# Shaping a minibinder against a ferrichrome-binding protein

The target was a protein from Aliivibrio fischeri annotated as ferrichrome-binding, and its sequence here may represent a single domain.

Target sequence: MHHQDQLAELSYKTSRLMIEHLDSVIVTEQASQVVLNKIVALLTPQVTQGLPPYFHDIETIKEAEIWLKKMSNESQLFMVSAKNTNDIIGFLFLSGSDNKEVHLGYLLGDEYWHKGYGSELLGGLLDYLHEHPSIERLVGGVDKDNIASAKLLEKVGFTTKEEKHPMVVFYEYIFNHT

Starting minibinder, 73 residues: MSEEEKARILRLMKKGMKIFDALPKKIQKKLKELAKKGSLEEMKEEARKLGLTDEEDIEGLALFVIRKANSAA

Here is the predicted structure of the unmutated complex.
């Protein structure tokens, strides 16, 4: 709970990206509608095939509303935007219940893949958390056949955890500031 | 892993998601905490303690909760 409050203040920029908490973006009904439309547009089958089932089959604004409410209740949710267009291109999720282990999720729309945005997003997150110590580790799961995500996590310094799922490899990043 | 086995696991996790979402919030929290450190077999045992008897429901719930508890997205 306390570490979730500190994560709610997370905000950072990279050379091309702005990462902002959902609550700082949804300040009007119009902004809320923009976010809902982006959820539908970005959660395509290609994007979601490597994500858990609760990301799947979000095809309408109503489904996006339900999904957004559920994700916001379970995690700190951040918009990933391109600085030059202000276009929302992805999402970042951070969740944890009661300790210093925080579970990481992220996605980028498939038109933004293979342009270095993923490593830029995660590298910025790690820089922020090194500068604002609050957690002991990040944990994330990647489908075993999602080579791109596995390579990305490894590139930014994550290492594998012991396997406990037939379809998913779990990765961790441990902070050395305790 | 074959495409057929991936599809089976995804189908099972979708069944597990429906079961999980229907559980009381207190039980949902308990399962997520147990899944952070528990094995797939330990989660299957917890599913049986909840009264599940169908093997696909048991496996699906265990697979879903482990995925959910160890990856937020």
């Amino acid at each position: 709970m306390h570490h979730q409050d500190q994560l709610a203040e997370l905000s950072y920029k990279t050379s091309r990206l702005m990462i902002e908490h959902l609550d700082s973006v949804i300040v009007t009904e119009q902004a809320s509608q923009v976010v809902l439309n982006k959820i539908v547009a970005l959660l395509t089958p290609q994007v979601t095939q490597g994500l858990p089932p609760y990301f799947h089959d979000i095809e309408t604004i109503k489904e996006a509303e339900i999904w957004l409410k559920k994700m916001s209740n379970e995690s700190q949710l951040f918009m990933v935007s391109a600085k030059n267009t202000n276009d929302i291109i992805g999402f970042l999720f951070l969740s944890g219940s009661d300790n210093k282990e925080v579970h990481l999720g992220y996605l980028l729309g498939d038109e933004y893949w293979h342009k270095g945005y993923g490593s830029e997003l995660l590298g910025g997150l790690l820089d922020y958390l090194h500068e604002h110590p609050s957690i002991e580790r990040l944990v994330g799961g990647v489908d075993k056949d999602n080579i791109a995500s596995a390579k990305l996590l490894e590139k930014v310094g994550f290492t594998t955890k012991e396997e406990k799922h037939p379809m998913v490899v779990f990765y961790e990043y441990i902070f050395n500031h305790t | 892993m074959s495409e057929e086995e991936k599809a089976r696991i995804l189908r099972l996790m979708k069944k597990g998601m429906k079961i999980f979402d229907a559980l009381p919030k207190k039980i949902q929290k308990k399962l997520k905490e147990l899944a952070k450190k528990g094995s797939l077999e330990e989660m299957k045992e917890e599913a049986r303690k909840l009264g599940l008897t169908d093997e696909e429901d048991i496996e699906g719930l265990a697979l879903f909760v482990i995925r959910k508890a160890n990856s937020a997205a």

The site on the target spanned a helical turn around Pro53 and Tyr54, strands bearing His103 and Phe170, and a loop from Lys164 to Met167. The binder faced it mainly through helices 1 and 4 and its C-terminal tail. All structures and binding outcomes below were computed predictions, not assay results. Each mutant was built on the best design so far, the current lead, and compared with it.

## 1. Gly38 to Val

Under Gly38 to Val, predicted binding to the target was essentially unaffected. Both residues only grazed target Lys164 from a binder loop, so the added side chain apparently had little to engage. The starting design remained the lead.

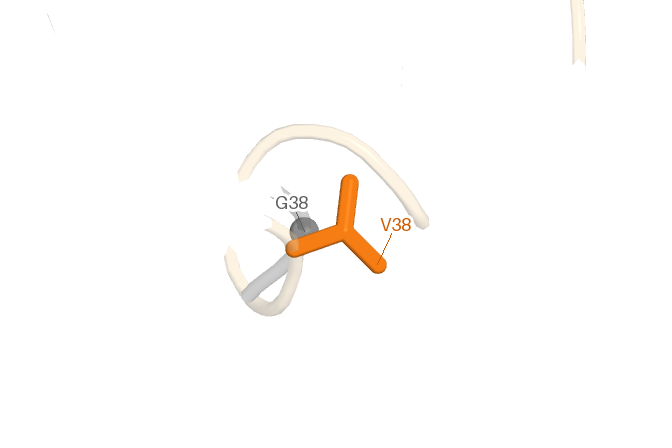
Gly38 to Val, with the old residue gray and the new one orange; target residues, blue in close-ups, are too distant to appear here. Each close-up shows one of several predicted models, with close polar atoms joined by dashes; the text goes by what most predictions agree on, which may be fewer bonds.

## 2. Arg67 to Trp

Against the target, the Arg67 to Trp form performed far better than the current lead in the model. From helix 4, arginine had rested against target Pro52 and Val168 and formed a salt bridge with Asp143. Tryptophan gave up the bridge but also reached Gly50, Leu51, Met167 and Phe170, its broad ring probably suiting this nonpolar patch. Meanwhile, binder Lys6 paired with target Asp143, and both Lys6 and Met13 met target Met167. This mutant became the lead.

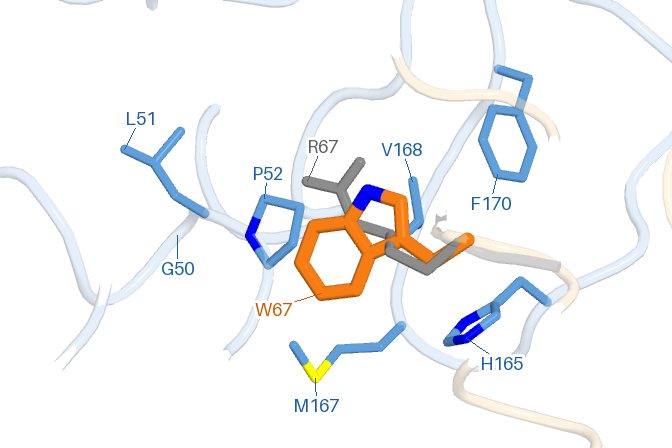
Arg67 to Trp among target Leu51, Pro52, Met167, Val168 and Phe170.

## 3. Trp67 to Glu

The Trp67 to Glu variant's predicted affinity sank far below the current lead's. Of the ring's target partners, glutamate kept only Pro52 and Val168. A smaller, charged side chain likely left much of the greasy patch uncovered, and Trp67 stayed.

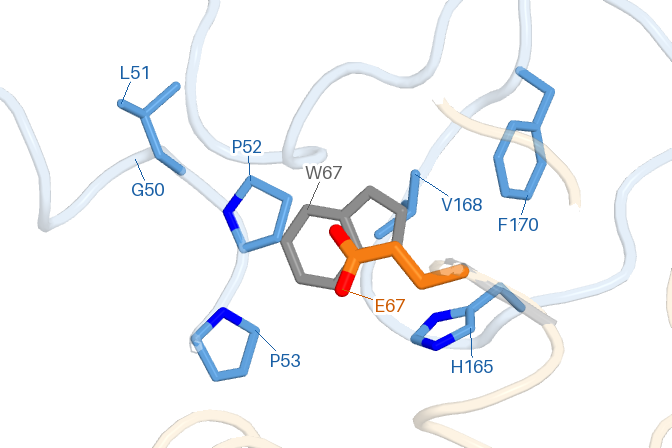
Trp67 to Glu near target Leu51, Pro52, Val168 and Phe170.

## 4. Asp21 to Pro

Under Asp21 to Pro, predicted binding was far worse. The aspartate, in helix 1, had formed a salt bridge with target Lys70, whereas the mutant could not be placed reliably on the target. Proline removes the charge and tends to disrupt helices, and either effect could have been responsible. Asp21 was kept.

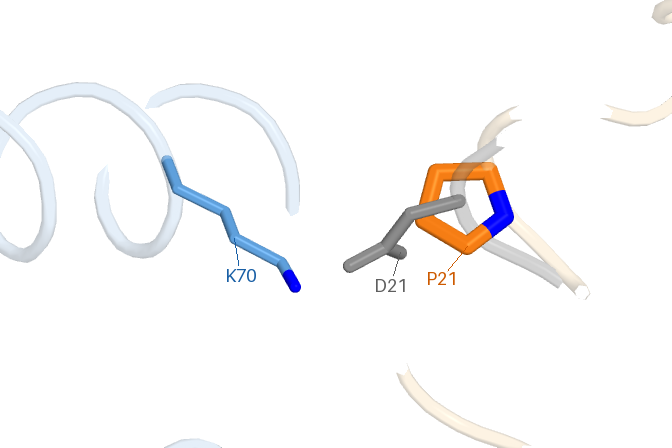
Asp21 to Pro beside target Lys70.

## 5. Leu63 to His

The Leu63 to His form was predicted to perform worse than the current lead. Leucine, in helix 4, had lain against target His165 and Pro166, its backbone hydrogen-bonding to His165. Histidine still hydrogen-bonded to His165 and touched Pro166, but binder Ile9, Met13 and Ile66 each lost a contact with this target loop. The polar ring may have fitted awkwardly among them, and it was not adopted.

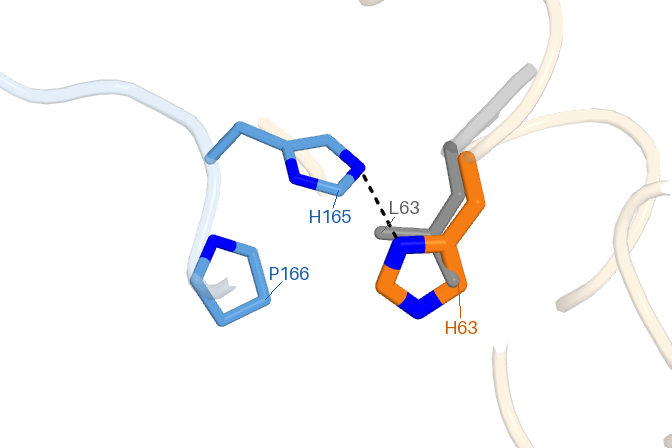
Leu63 to His at target His165 and Pro166.

## 6. Leu63 to Thr

The Leu63 to Thr variant's affinity probably stayed level with the current lead's. Threonine preserved the backbone hydrogen bond to target His165 and the contact with Pro166. It no longer nestled against His165, but binder Trp67 now did. Leucine's full bulk thus seemed dispensable, although without a gain Leu63 remained.

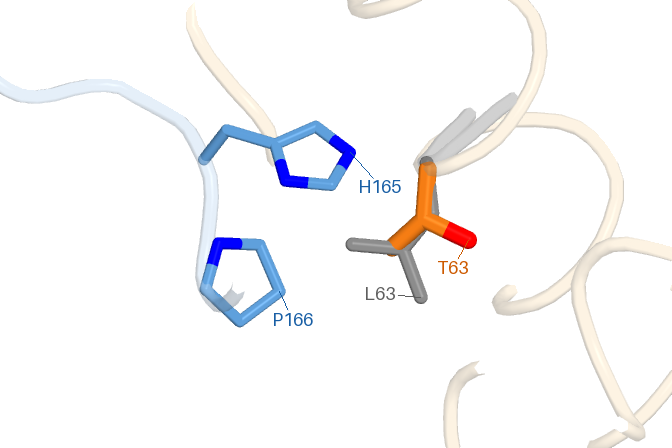
Leu63 to Thr at target His165 and Pro166.

## 7. Gly38 to Glu

Under Gly38 to Glu, computed binding was about the same. Despite its opposite charge, glutamate only brushed target Lys164, as glycine had, and formed no salt bridge. This loop position appeared too peripheral to matter much, and the lead was unchanged.

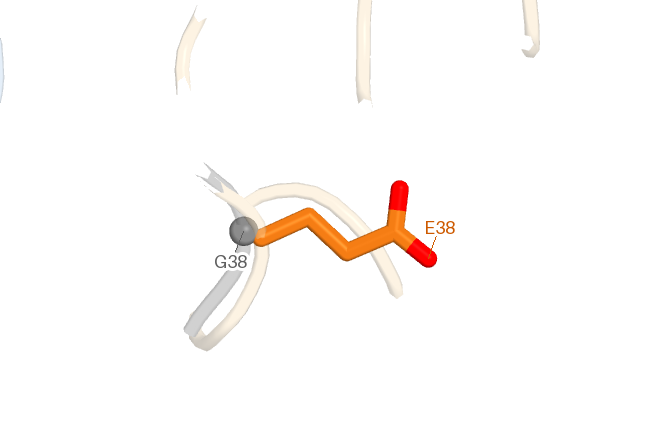
Gly38 to Glu, with no target residue near enough to be drawn.

## 8. Met1 to Tyr

The Met1 to Tyr form performed worse than the current lead in the prediction. The binder's N-terminal methionine had leaned on target Pro166 and Met167, while tyrosine merely skimmed them and the stretch from Asp143 to Asp145. A flexible chain perhaps followed this surface better than a rigid ring, so Met1 stayed.

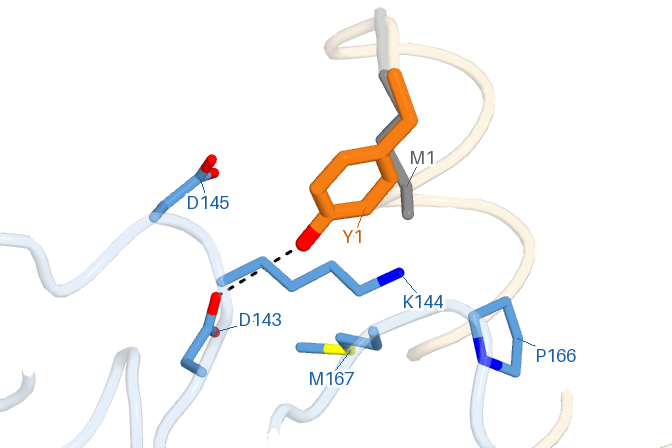
Met1 to Tyr near target Asp143, Lys144, Asp145, Pro166 and Met167.

## 9. Ser71 to Val

The Ser71 to Val variant's affinity probably fell below the current lead's. In the binder's tail, serine had made a backbone hydrogen bond to target His103, which valine exchanged for glancing contacts. Binder Asn70 gained contacts with target His103 and Gly141, but Ala72 lost its hold on target Ser95 and His103, and Trp67 left Phe170. The branched side chain may have displaced the tail, and Ser71 was retained.

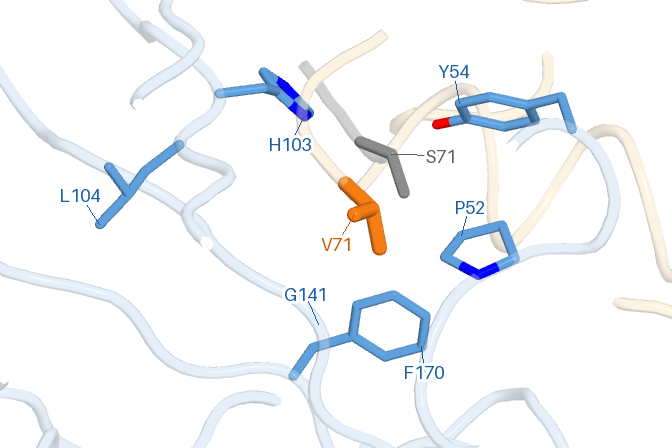
Ser71 to Val among target Pro52, Tyr54, His103, Leu104 and Gly141.

## 10. Asn70 to Glu

Under Asn70 to Glu, predicted binding was better. Asparagine, near the end of helix 4, had rested against target Phe170. Glutamate kept that contact, added Val139 and formed salt bridges with target Lys161 and Lys164. Its nonpolar stem and charged tip plausibly matched a hydrophobic surface edged by lysines. This mutant became the lead, carrying Trp67 and Glu70.

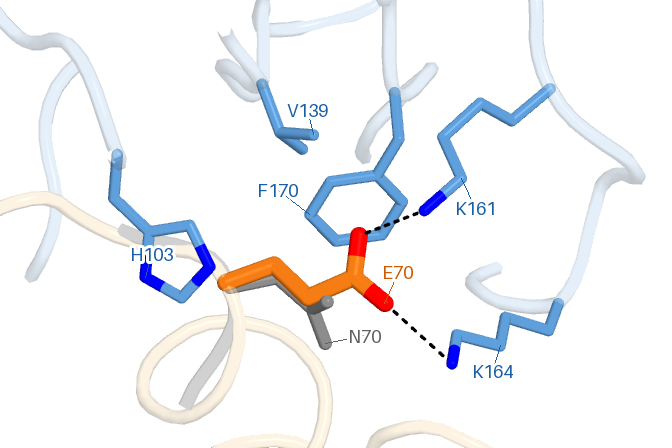
Asn70 to Glu with target Val139, Lys161, Lys164 and Phe170.

## 11. Lys36 to Pro

The Lys36 to Pro form was predicted to perform far worse than the current lead. Proline kept the backbone hydrogen bond from helix 2 to target Lys164 and touched His103, but the binder shifted on the target. Its tail picked up target Tyr106, while Glu70 parted from target Lys161 and Ala72 from Phe93 and Ser95. Proline probably distorted the helix, with effects well beyond its own position. Lys36 stayed.

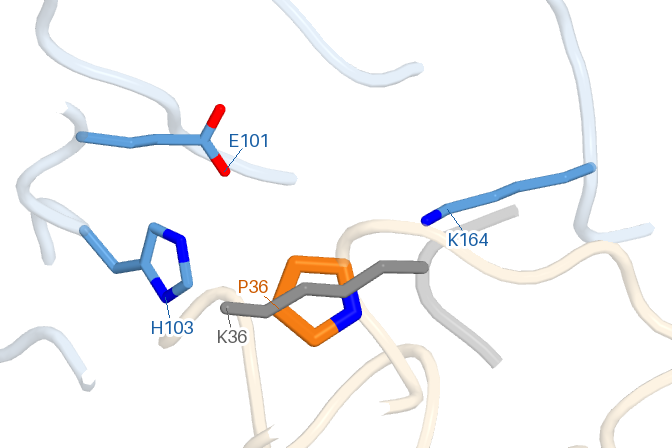
Lys36 to Pro near target Glu101, His103 and Lys164.

## 12. Glu70 to Asp

The Glu70 to Asp variant's affinity probably dropped below the current lead's. Aspartate retained target Val139, Phe170 and the salt bridge with Lys164, but lost Lys161 and sat near the like-charged Glu101. Being a carbon shorter, it apparently could not span the lysines, and Glu70 was kept.

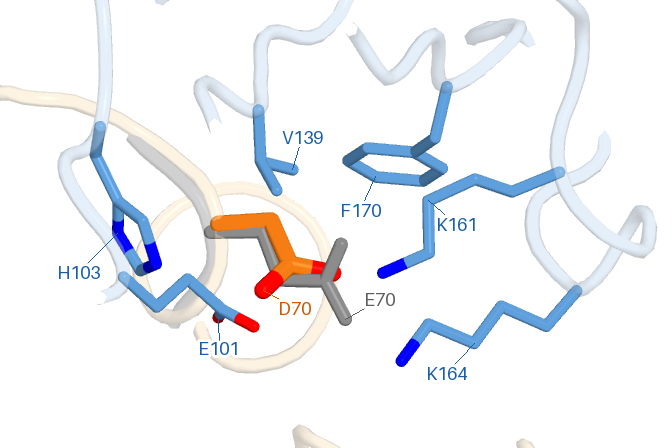
Glu70 to Asp with target Glu101, Val139, Lys161, Lys164 and Phe170.

## 13. Phe64 to Tyr

Under Phe64 to Tyr, modelled binding was largely unaffected. Either ring lay against target Pro53 and Tyr54 from helix 4, and the added hydroxyl found no hydrogen-bonding partner on the target. The shared ring seemed to do the work, and Phe64 remained.

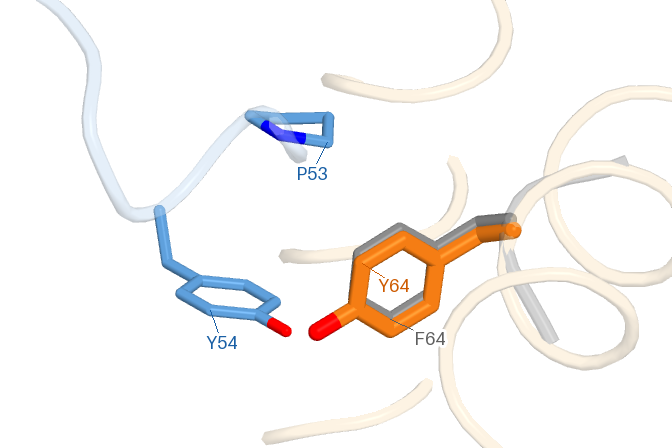
Phe64 to Tyr against target Pro53 and Tyr54.

## 14. Trp67 to Tyr

The Trp67 to Tyr form performed far worse than the current lead in the model. Tyrosine held target Pro52 and Val168 but lost Leu51, Met167 and Phe170. Aromatic character alone was evidently insufficient, suggesting that the patch needed the breadth of tryptophan's fused rings. Trp67 stayed.

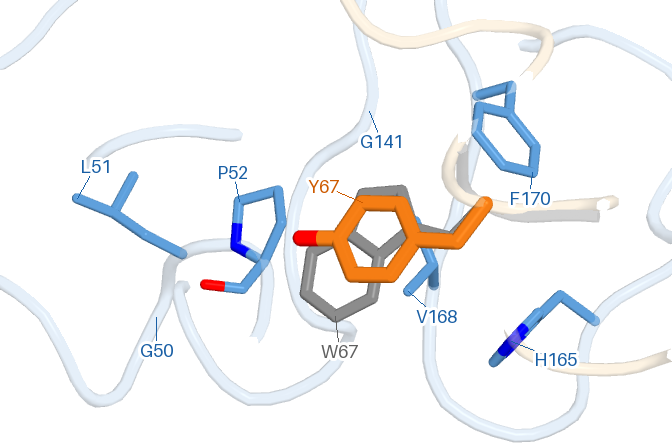
Trp67 to Tyr near target Leu51, Pro52, Val168 and Phe170.

## 15. Glu70 to Ala

The Glu70 to Ala variant's affinity probably slipped below the current lead's. Alanine touched target Phe170 and made a backbone hydrogen bond to His103, but lost Val139 and the salt bridges to Lys161 and Lys164. Together with the aspartate result, this suggested that both charge and reach mattered. Glu70 was retained.

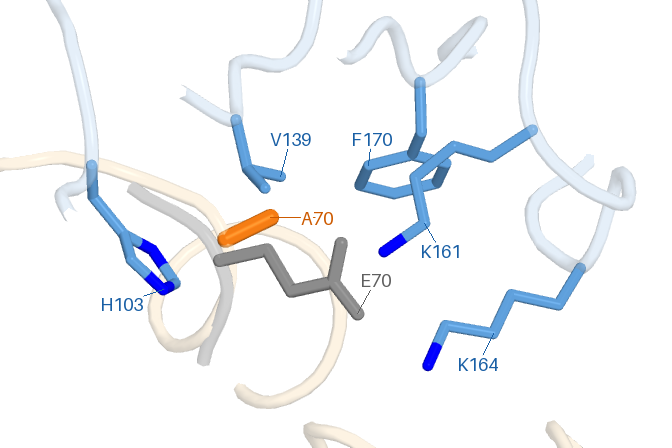
Glu70 to Ala with target His103, Val139, Lys161, Lys164 and Phe170.

## 16. Ala73 to Pro

Under Ala73 to Pro, predicted binding was better. The binder's C-terminal alanine had contacted only target Met71. Proline also settled against Tyr54, Phe55 and Phe93 and made a backbone hydrogen bond to Tyr54, although binder Ala72 lost its bond to target Ser95. With no helix to break here, the ring could plausibly fill an aromatic nook and steady the tail. Pro73 joined Trp67 and Glu70 in the new lead.

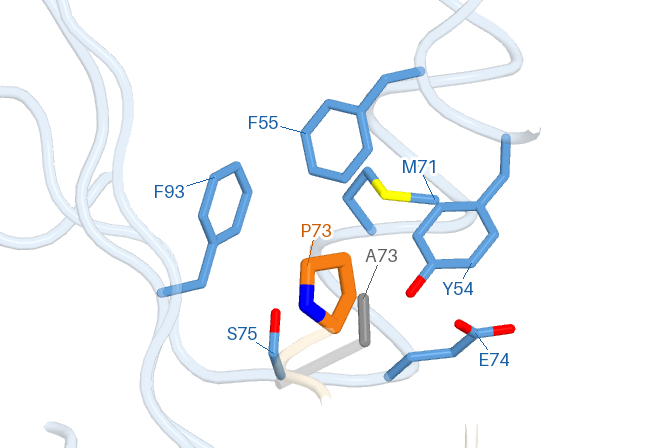
Ala73 to Pro among target Tyr54, Phe55, Met71 and Phe93.

## 17. Trp67 to Arg

The Trp67 to Arg form was predicted to perform far worse than the current lead. The restored arginine touched target Pro52 and Val168 and hydrogen-bonded to the Gly50 backbone, but missed Leu51, Met167 and Phe170. The gains elsewhere apparently could not replace tryptophan's nonpolar coverage, so Trp67 stayed.

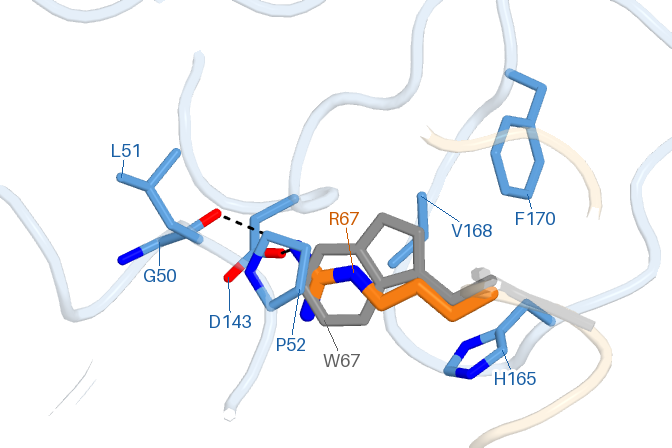
Trp67 to Arg near target Gly50, Leu51, Pro52, Val168 and Phe170.

## 18. Ile66 to Glu

The Ile66 to Glu variant's affinity probably stayed level with the current lead's. Isoleucine, in helix 4, had lain against target Lys164 and His165. Glutamate instead formed a salt bridge with Lys164, while binder Glu70 lost its own bridge to that lysine. Other gains and losses appeared to cancel as well, and Ile66 remained.

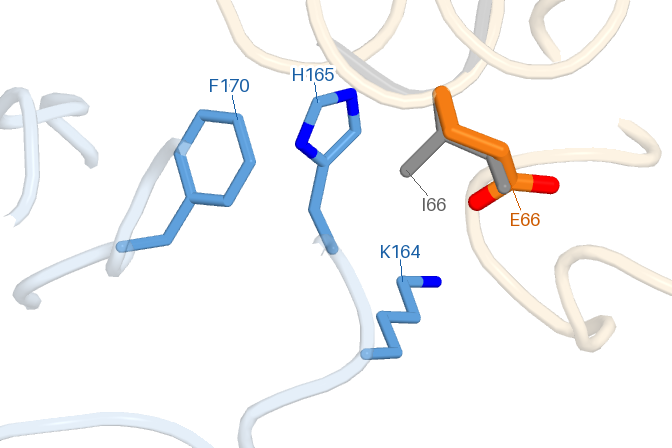
Ile66 to Glu near target Lys164, His165 and Phe170.

## What the predictions favored

The best design combined Arg67 to Trp, Asn70 to Glu and Ala73 to Pro. It was predicted to bind far better than the start, with a confidently modelled interface.

Final sequence: MSEEEKARILRLMKKGMKIFDALPKKIQKKLKELAKKGSLEEMKEEARKLGLTDEEDIEGLALFVIWKAESAP

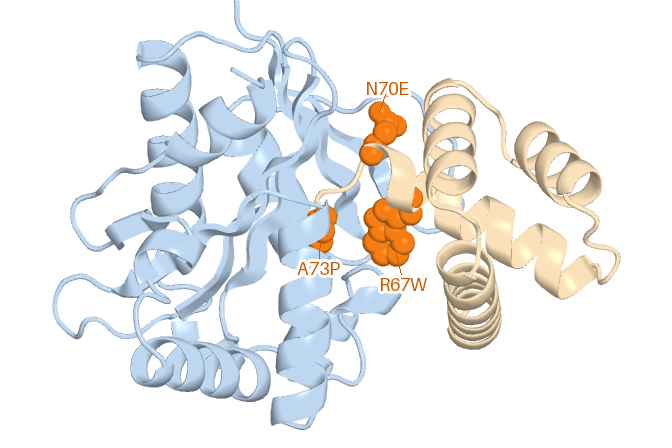
The final complex, with the target pale blue, the binder pale orange and the substituted side chains as orange spheres.

Above all, the predictions favored tryptophan at binder position 67, covering target Leu51, Pro52, Met167, Val168 and Phe170. They also favored glutamate at 70, long enough to reach target Lys161 and Lys164, and proline at 73 against target Tyr54, Phe55, Met71 and Phe93. Around these anchors, they supported methionine at binder position 1, serine at 71, leucine or threonine at 63, and phenylalanine or tyrosine at 64. Positions 38 and 66 tolerated the substitutions tried, without benefit.

The changes to avoid, by the same predictions, were smaller or charged residues at binder position 67, shorter or neutral ones at 70, tyrosine at 1, histidine at 63, valine at 71, and proline at the helical positions 21 and 36.